# Substitutions in a nanobody against a YbjN domain-containing protein

The target is a YbjN domain-containing protein from Actinomycetota.

Target sequence: MGDKRDRTVDPALDDAFRASRHALIAAHLEGPVAAEPWVQTVEYDATIPRWYVRFGCEGRDAATIYFDLHQRTLRHELYFMPDPPGHHDELYAFLLRCNHSLYGTRFSIGPDGDIYLVGRRLLTHLDVAELDRIIGVLYQAVERWFQPAVRIGFRRS

Starting nanobody, numbered sequentially along the chain: QVQLVESGGGLVQAGGSLRLSCAVSGRTSSVYAMGWFRQAPGKEREFVAGITWRDGRTYVADSAKGRFTISRDNAKNSVYLQMDSLKPEDTALYYCAASRSPDAVFISEEMFAAYWGQGTQVTVSS

In silico complex, binder last:
Amino acid sequence: MGDKRDRTVDPALDDAFRASRHALIAAHLEGPVAAEPWVQTVEYDATIPRWYVRFGCEGRDAATIYFDLHQRTLRHELYFMPDPPGHHDELYAFLLRCNHSLYGTRFSIGPDGDIYLVGRRLLTHLDVAELDRIIGVLYQAVERWFQPAVRIGFRRS
Amino acid sequence: QVQLVESGGGLVQAGGSLRLSCAVSGRTSSVYAMGWFRQAPGKEREFVAGITWRDGRTYVADSAKGRFTISRDNAKNSVYLQMDSLKPEDTALYYCAASRSPDAVFISEEMFAAYWGQGTQVTVSS
């Protein structure tokens, strides 16, 4: 049945908990994270709802993390690279090896064929330290693996 | 699902000006960045200028800096390239392009372009 709080928990309390998590995420992303010198912008779209955390990268002008708040999870997504013209077997093997060492995120082929870093956290397991850990892993994955992945997929032979 | 239509090309004398337009239609919510590329006969396609859709940041190639300005009109789903002080070497087929990446910078990286227009010819006579 899941965790100790089963699925019959009062929806008003579930909504209140989600609202407390919304406030925690907003305060941290829009305050301390936005103040970091390597972070270019933090923006929020209430209609989704979604935060955009854009940071500077070596080898590309920027990368942006989407943080989507759902009822019980925070989902993150980062657009990593487009579907390249070839070398998919070598590229996918490389990305799978990278996944072996990743914390809390993974390379994925999206529905468009493009490559994303994606993951989810239960709101009950989410705090500011976990937000920082997710951001740090995504930053390092882009810095370390974007250029190698592009060199594989866009190689002209 | 996304269609790009360029207009505004033509013949112009050196030192003159042209304004290119690119109208975006279809599923425009999947477009995060737009730009202009150009291809002269016998040359590879090259980046000219780009703009991010959300925050309007612009990037202009060195060959066009100070002469070309990119702008957007989100209400009309359109992107514009104002080309001033045109030179014969600006003669090319100009393509509008759009990207699904929120971080697309078209400087040297056309690989982020997911959608392309058919192009509009610009000819600069001396």
């Amino acid at each position: 049945m899941g965790d100790k709080r089963d699925r019959t928990v009062d929806p008003a309390l579930d909504d209140a908990f989600r609202a407390s998590r919304h406030a925690l995420i907003a305060a941290h992303l829009e305050g301390p994270v936005a103040a970091e010198p390597w972070v270019q912008t933090v923006e929020y779209d209430a209609t989704i709802p979604r935060w955009y955390v854009r940071f500077g990268c070596e080898g590309r002008d920027a990368a942006t993390i989407y943080f989507d708040l759902h009822q019980r999870t925070l989902r993150h997504e980062l657009y990593f690279m487009p579907d390249p013209p070839g070398h998919h077997d070598e590229l996918y093997a490389f990305l799978l090896r990278c996944n072996h060492s990743l914390y809390g995120t993974r390379f994925s082929i999206g529905p468009d064929g493009d490559i994303y870093l994606v993951g989810r956290r239960l709101l009950t397991h989410l705090d500011v330290a976990e937000l920082d850990r997710i951001i740090g892993v995504l930053y390092q994955a882009v810095e370390r693996w974007f250029q190698p992945a592009v060199r594989i997929g866009f190689r002209r032979s | 699902q996304v269609q790009l239509v360029e207009s505004g090309g033509g013949l112009v004398q050196a030192g003159g000006s042209l304004r290119l337009s690119c109208a975006v239609s279809g599923r425009t919510s999947s477009v995060y960045a737009m730009g202009w590329f150009r291809q002269a006969p016998g040359k590879e396609r090259e980046f000219v200028a780009g703009i991010t859709w959300r925050d309007g940041r612009t990037y202009v190639a060195d060959s066009a800096k100070g002469r070309f300005t990119i702008s957007r009109d989100n209400a009309k789903n359109s992107v514009y390239l104002q080309m001033d002080s045109l030179k014969p070497e600006d003669t090319a087929l100009y393509y509008c392009a759009a990207s699904r990446s929120p971080d697309a910078v078209f400087i040297s990286e056309e690989m982020f372009a997911a959608y392309w227009g058919q192009g509009t010819q610009v000819t600069v006579s001396s």

Every structure here is predicted, and every binding outcome is computed from those structures rather than measured.

## Candidate 1: R54W, R57Q and F112L

In the binder's CDR2 loop, R54 lies against target E43 and Y52 and forms a salt bridge with E43, while R57 sits near the like charge of the target's own R54. In CDR3, binder F112 rests on target P82 and F146.

Upon these substitutions, the complex is predicted to form less readily than with the starting design, which remains the running best. The variant has no reliable placement on the target. Losing a salt bridge and an aromatic ring may outweigh any relief of repulsion, but the effects cannot be separated.

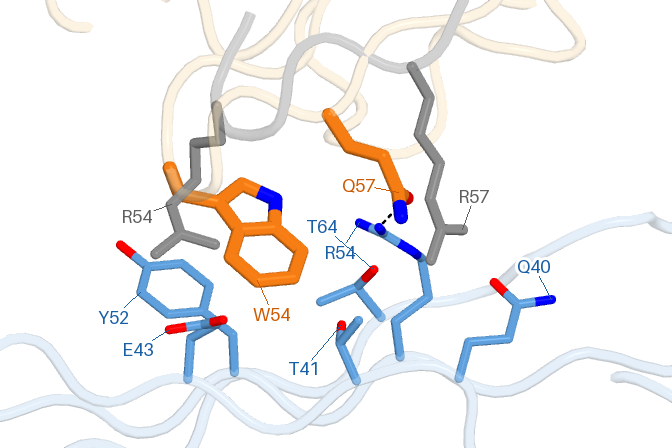
Binder R54W and R57Q near target E43, Y52 and R54, with old side chains in gray, new ones in orange and target residues in blue. Dashes in these pictures mark polar contacts in a single prediction; the discussion ignores those that don't recur across predictions.

## Candidate 2: D55G, R57Y and D103L

Binder D55 in CDR2 has no consistent partner, and R57 lies near target R54. Binder D103 in CDR3 forms a salt bridge with target R60, fits against A62 and A63, and hydrogen bonds to both the backbone and side chain of T64.

Swap in these residues and the nanobody ends up a far weaker predicted binder, with no dependable bound structure. Leucine resembles aspartate in shape but offers neither charge nor side-chain hydrogen bonds, making D103L a plausible, though unisolated, cause.

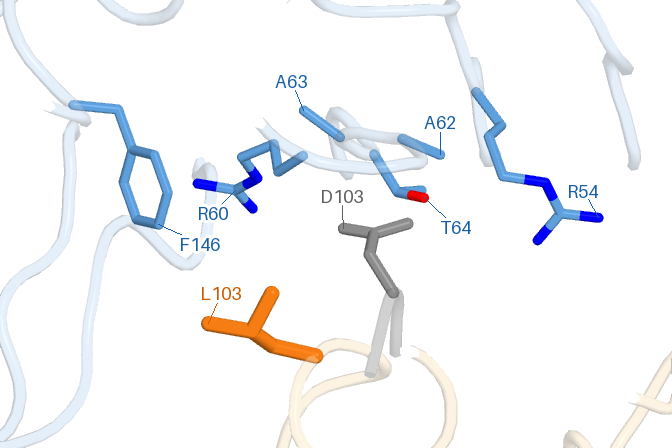
Binder D103L, overlaid on the earlier pose, with target R60, A62, A63 and T64.

## Candidate 3: R54S, S101T and M111Q

Binder R54 contacts target E43 and Y52. In CDR3, S101 touches target Y79, and M111 lies on the target's helical residues V150 and F154.

Set against the running best, this candidate is computed to be far worse, and its contacts are uncertain. Serine cannot form the salt bridge, and glutamine brings a polar amide to a hydrophobic patch. Either could contribute, as could S101T.

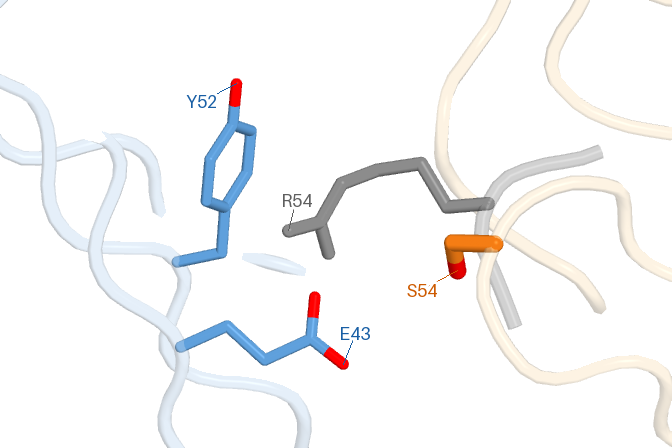
Binder R54S beside target E43 and Y52.

## Candidate 4: S101T

Here binder S101, which sits against target Y79, changes alone. Threonine keeps the hydroxyl and adds a methyl group.

The predicted verdict on this variant is an impaired binder. It finds no convincing position on the target, so contacts cannot explain the loss. The branched side chain may suit the loop less well in this particular design.

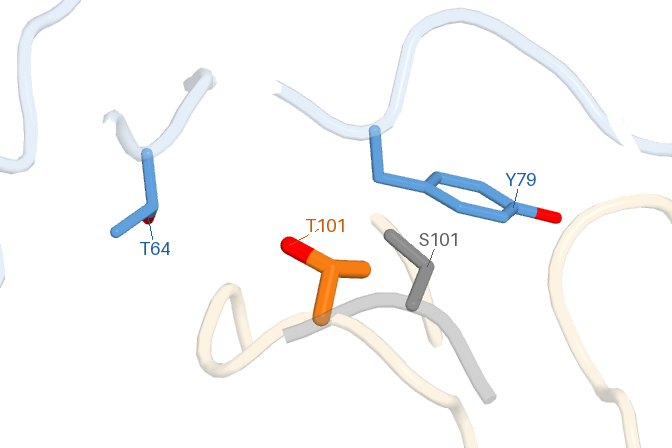
Binder S101T with target T64 and Y79.

## Candidate 5: D103M

Methionine replaces binder D103, the partner of target R60 and T64.

Considered alone, this substitution tends to worsen modelled binding, and no clear binding mode emerges. A flexible hydrophobic chain could in principle cover target A62 and A63, so the loss suggests that aspartate's polar interactions matter here.

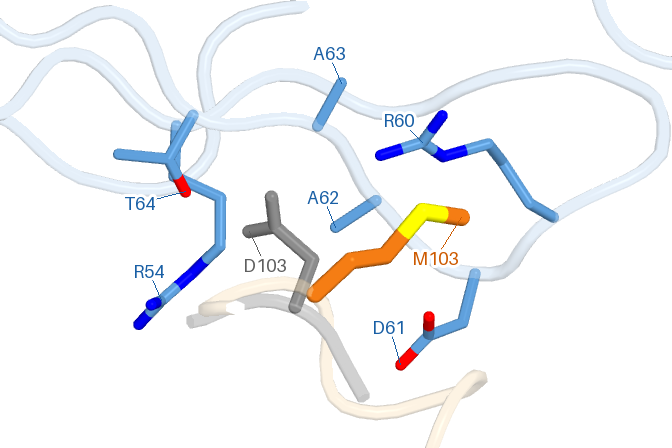
Binder D103M, superimposed on the earlier pose, near target R60, A62, A63 and T64.

## Candidate 6: R54M, R100K and D103T

Binder R100 in CDR3 leans on target D112 and forms salt bridges with D112 and D114. Binder R54 and D103 pair with target E43 and R60, respectively.

In the computational screen, this combination is predicted to weaken binding greatly, leaving the complex ill defined. A likely reason is that separate charge pairings are disturbed together: positions 54 and 103 become neutral, and position 100 gets a shorter cation.

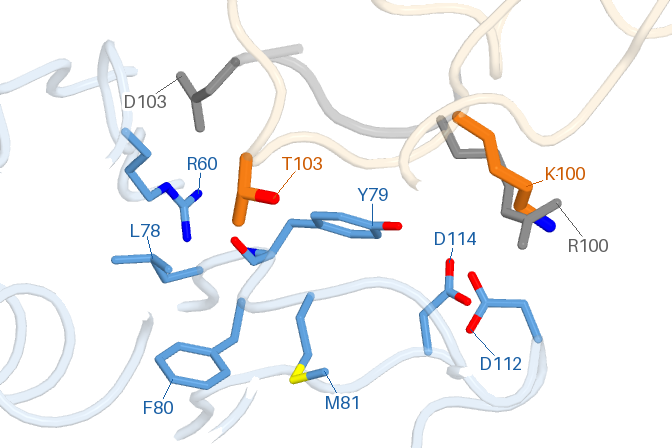
Binder D103T and R100K, laid onto the earlier pose, with target R60, Y79, D112 and D114.

## Candidate 7: R54K, R100K and V105T

Lysines replace binder R54, which faces target E43, and binder R100, which faces target D112 and D114. In CDR3, V105, lying against target D61, becomes the similarly shaped but polar threonine.

Upon these changes, the complex is expected to form less readily, and the new contacts cannot be assigned. Charge is preserved, so charge alone appears insufficient. Arginine's flat guanidinium group may pair better with these carboxylates, although V105T could also be responsible.

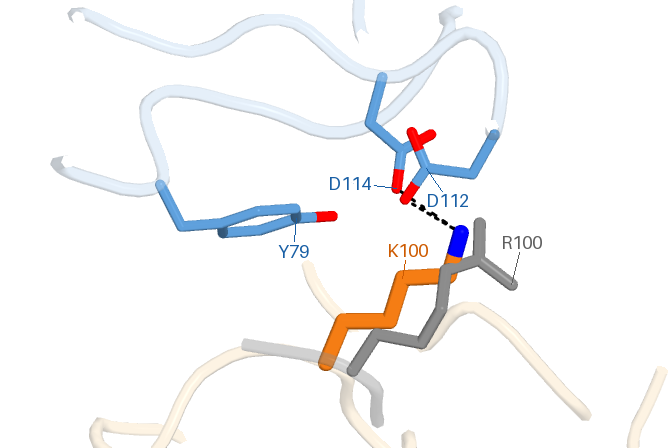
Binder R100K with target Y79, D112 and D114.

## Candidate 8: F112T

The ring of binder F112, which meets target P82 and F146, gives way to a small polar side chain.

Swap in threonine and the design ends up a much weaker binder in the prediction, without a trustworthy placement. Proline and phenylalanine both make good surfaces for an aromatic ring, and threonine probably cannot span them.

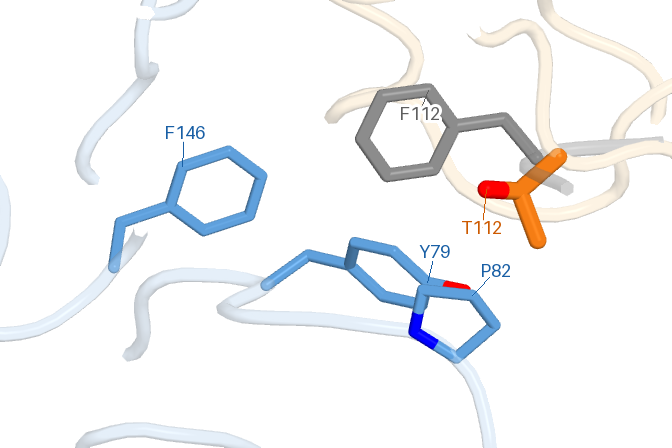
Binder F112T, overlaid on the earlier pose, with target Y79, P82 and F146.

## Candidate 9: Y32K, E110Y and A113Y

The running best is still the starting design. Its Y32 in CDR1 only grazes target Y66, and its E110 and A113 in CDR3 make no lasting target contact.

Compared with the running best, this candidate is computed to be far better. All three substitutions are carried forward.

None of the new side chains holds a steady contact with the target, but the binder shifts. Its R54 gains a salt bridge with target D45, its R57 gains one with target E43, and its F106 settles against target R54. Binder P102 leaves target Y66 and Y79. The benefit therefore seems indirect, perhaps through loop shape or a more positive binder facing an acid-rich site. No single substitution can be credited.

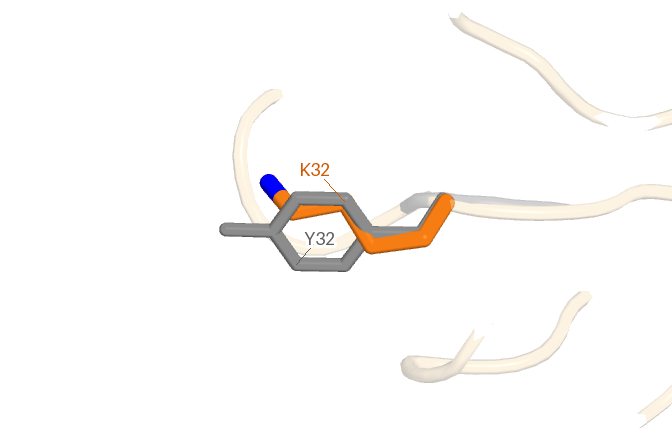
Binder Y32K, with the old binder laid onto the new pose and no target residue close enough to draw.

## Candidate 10: S108P

In the new running best, S108 of CDR3 just brushes target D61. Proline removes its hydroxyl and restricts the backbone.

For the S108P variant, the computed verdict is impaired binding, and it is set aside. Binder P108 now rests on target D61, and binder R57 on target Y52. However, binder D103 trades a hydrogen bond to target T64 for one to Y66, and binder D55 approaches the like charge of target D45. These changes may cost more than the added packing returns.

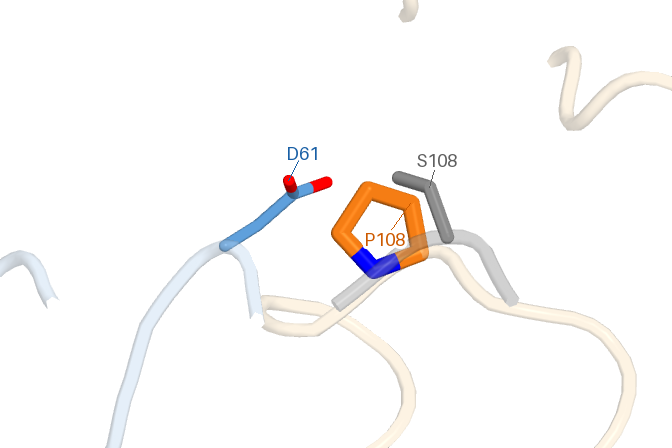
Binder S108P beside target D61.

## Candidate 11: S101T

Binder S101 still touches target Y79, and threonine is now tried alongside K32, Y110 and Y113.

Consider S101T in this setting, where it tends to leave predicted binding about the same. It is not carried forward. T101 keeps the contact with target Y79, so the methyl group appears to fit without adding anything. Because the same substitution impairs the starting design, its effect seems to depend on the surrounding sequence.

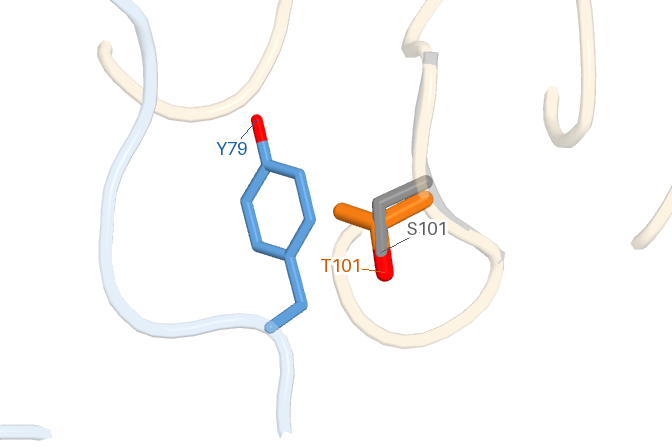
Binder S101T beside target Y79.

## Candidate 12: T52S

Binder T52 in CDR2 has no regular contact with the target. Serine retains its hydroxyl and drops its methyl group.

In the computational screen, T52S is predicted to strengthen binding, and it joins the running best. S52 has no steady target partner either, yet binder P102 returns to target Y66 and Y79, while binder R54 gives up its salt bridge with target D45. The smaller residue may let the loops settle so that proline meets the tyrosine rings.

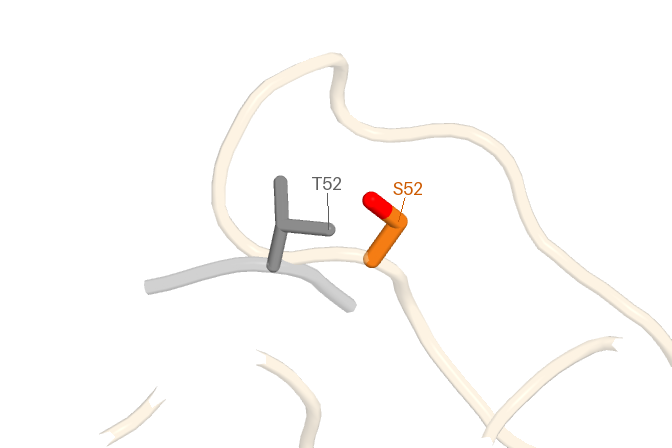
Binder T52S, with no target residue near enough to show.

## Candidate 13: R54K, D103E and M111L

Each substitution preserves chemical class. Binder R54 engages target E43 and Y52, binder D103 engages target R60 and A62 through T64, and binder M111 covers target V150 and F154.

Upon these substitutions, the modelled complex forms less readily, so the running best stands. Binder K54 has no stable contact. E103 hydrogen bonds to target T64 and Y66 and reaches Y79, but lacks the R60 salt bridge. L111 keeps target F154 and exchanges V150 for P82.

Elsewhere, binder S108 gains hydrogen bonds to target D61 and binder D55 escapes the like charge of target E43, but binder R100 loses target D112. The lost salt bridges plausibly outweigh the gains, suggesting that side-chain length and shape matter along with charge.

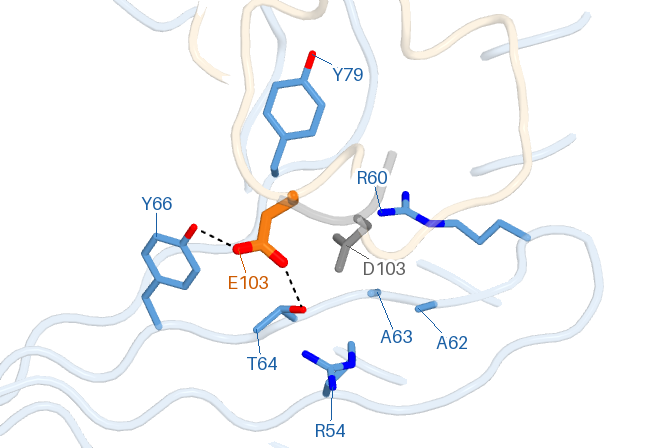
Binder D103E with target R60, T64, Y66 and Y79.

## Candidate 14: D55N, R100V and D103G

Binder D55 sits near the like charge of target E43. Binder R100 pairs with target D112 and D114, and binder D103 with target R60.

Swap in these neutral residues and the nanobody is expected to end up a far weaker binder, with no well-defined position on the target. Any repulsion that D55N relieves is probably small beside the salt bridges removed, and glycine may also loosen CDR3.

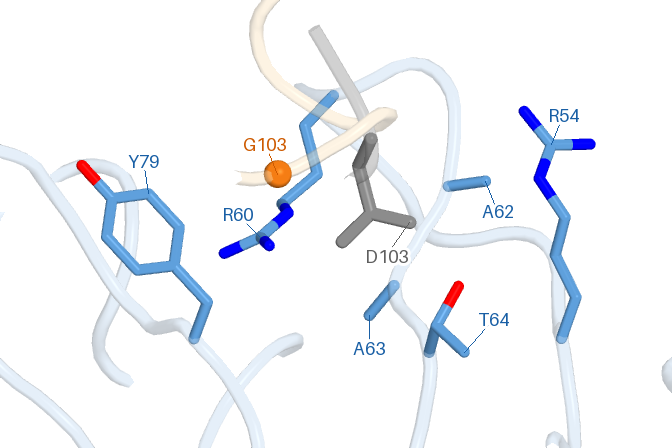
Binder D103G near target R60, A62, A63 and T64.

## Candidate 15: D103F, I107N and M111W

Within CDR3, D103 forms its salt bridge with target R60, I107 lies against that same arginine, and M111 contacts target V150 and F154.

Relative to the running best, the prediction is far worse, and no reliable contacts can be read. Target R60 loses both a counter-charge and a hydrophobic neighbor, while tryptophan may be too bulky for the helical patch. The share of each is unknown.

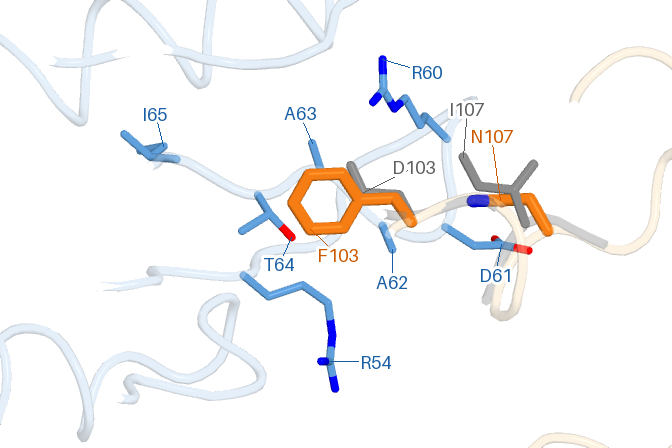
Binder D103F and I107N, superimposed on the earlier pose, with target R60, D61, A62 and T64.

## Candidate 16: F112L

In the running best, binder F112 nestles against target Y79, P82 and F146. Leucine keeps the position hydrophobic but has no ring.

The predicted verdict on F112L is a severely impaired binder, whose placement is unresolved. Together with F112T, this suggests that the site needs phenylalanine's size or flat aromatic face, beyond hydrophobicity alone.

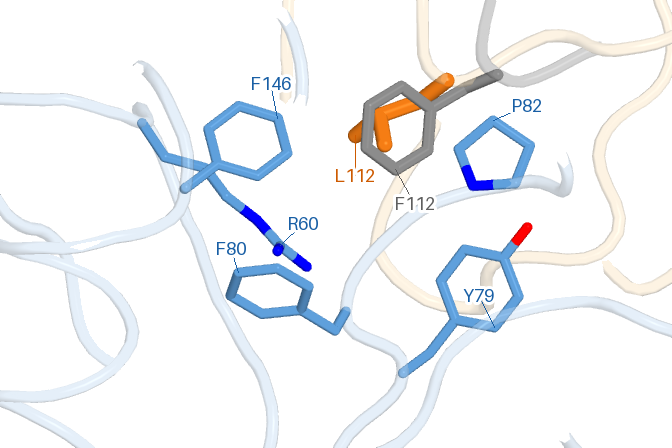
Binder F112L with target Y79, P82 and F146.

## Candidate 17: D103Y

Tyrosine replaces binder D103, which pairs with target R60 and hydrogen bonds to target T64.

Consider D103Y, which tends to worsen computed binding sharply and yields no credible bound arrangement. Tyrosine can hydrogen bond, but it is large and uncharged. A need for a short, negatively charged side chain would fit every substitution tried at this position.

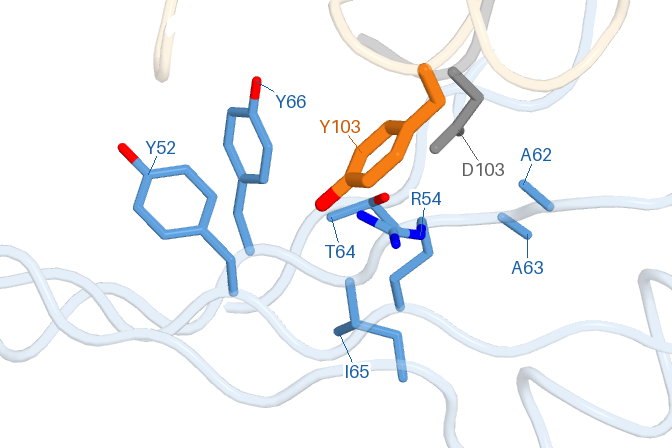
Binder D103Y, laid onto the earlier pose, near target R54, A62, A63, T64 and Y66.

## The resulting design

The overall best is candidate 12, which carries Y32K, T52S, E110Y and A113Y. It is predicted to bind far better than the starting design, and its interface is modelled with confidence.

Final sequence: QVQLVESGGGLVQAGGSLRLSCAVSGRTSSVKAMGWFRQAPGKEREFVAGISWRDGRTYVADSAKGRFTISRDNAKNSVYLQMDSLKPEDTALYYCAASRSPDAVFISEYMFYAYWGQGTQVTVSS

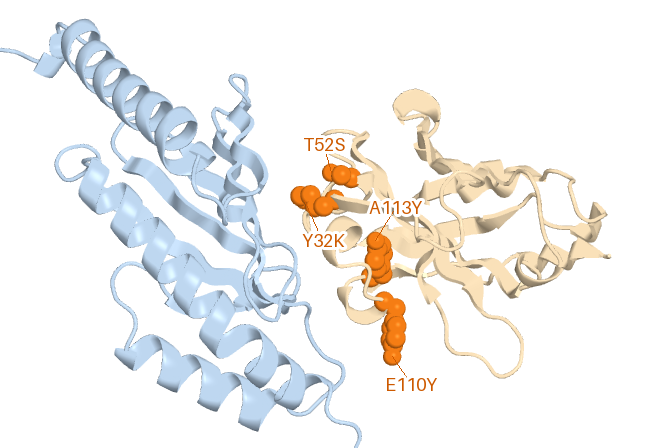
The whole final complex, with the target in pale blue, the binder in pale orange and side chains that differ from the start as orange spheres.

## What this target wants from a binder

The predictions most clearly favor aspartate at binder position 103, facing target R60 and T64, and phenylalanine at 112, against target Y79, P82 and F146. Single substitutions support both.

They also favor arginine at binder 54 for target E43, arginine at 100 for target D112 and D114, and methionine at 111 for target V150 and F154, although this evidence comes only from combined substitutions. Around these, binder R57 pairs with target E43, the compact S101 and P102 meet target Y79, and the hydrophobic F106 and I107 lie against target R54 and R60, respectively.

The predictions argue against removing the charge at binder 103, shrinking the side chain at 112 or placing proline at 108, and they caution against assuming that like-charged residues are interchangeable. The predicted gains come from keeping the contact residues and changing nearby loop positions that have no steady contact of their own, apparently altering how those contact residues meet the target.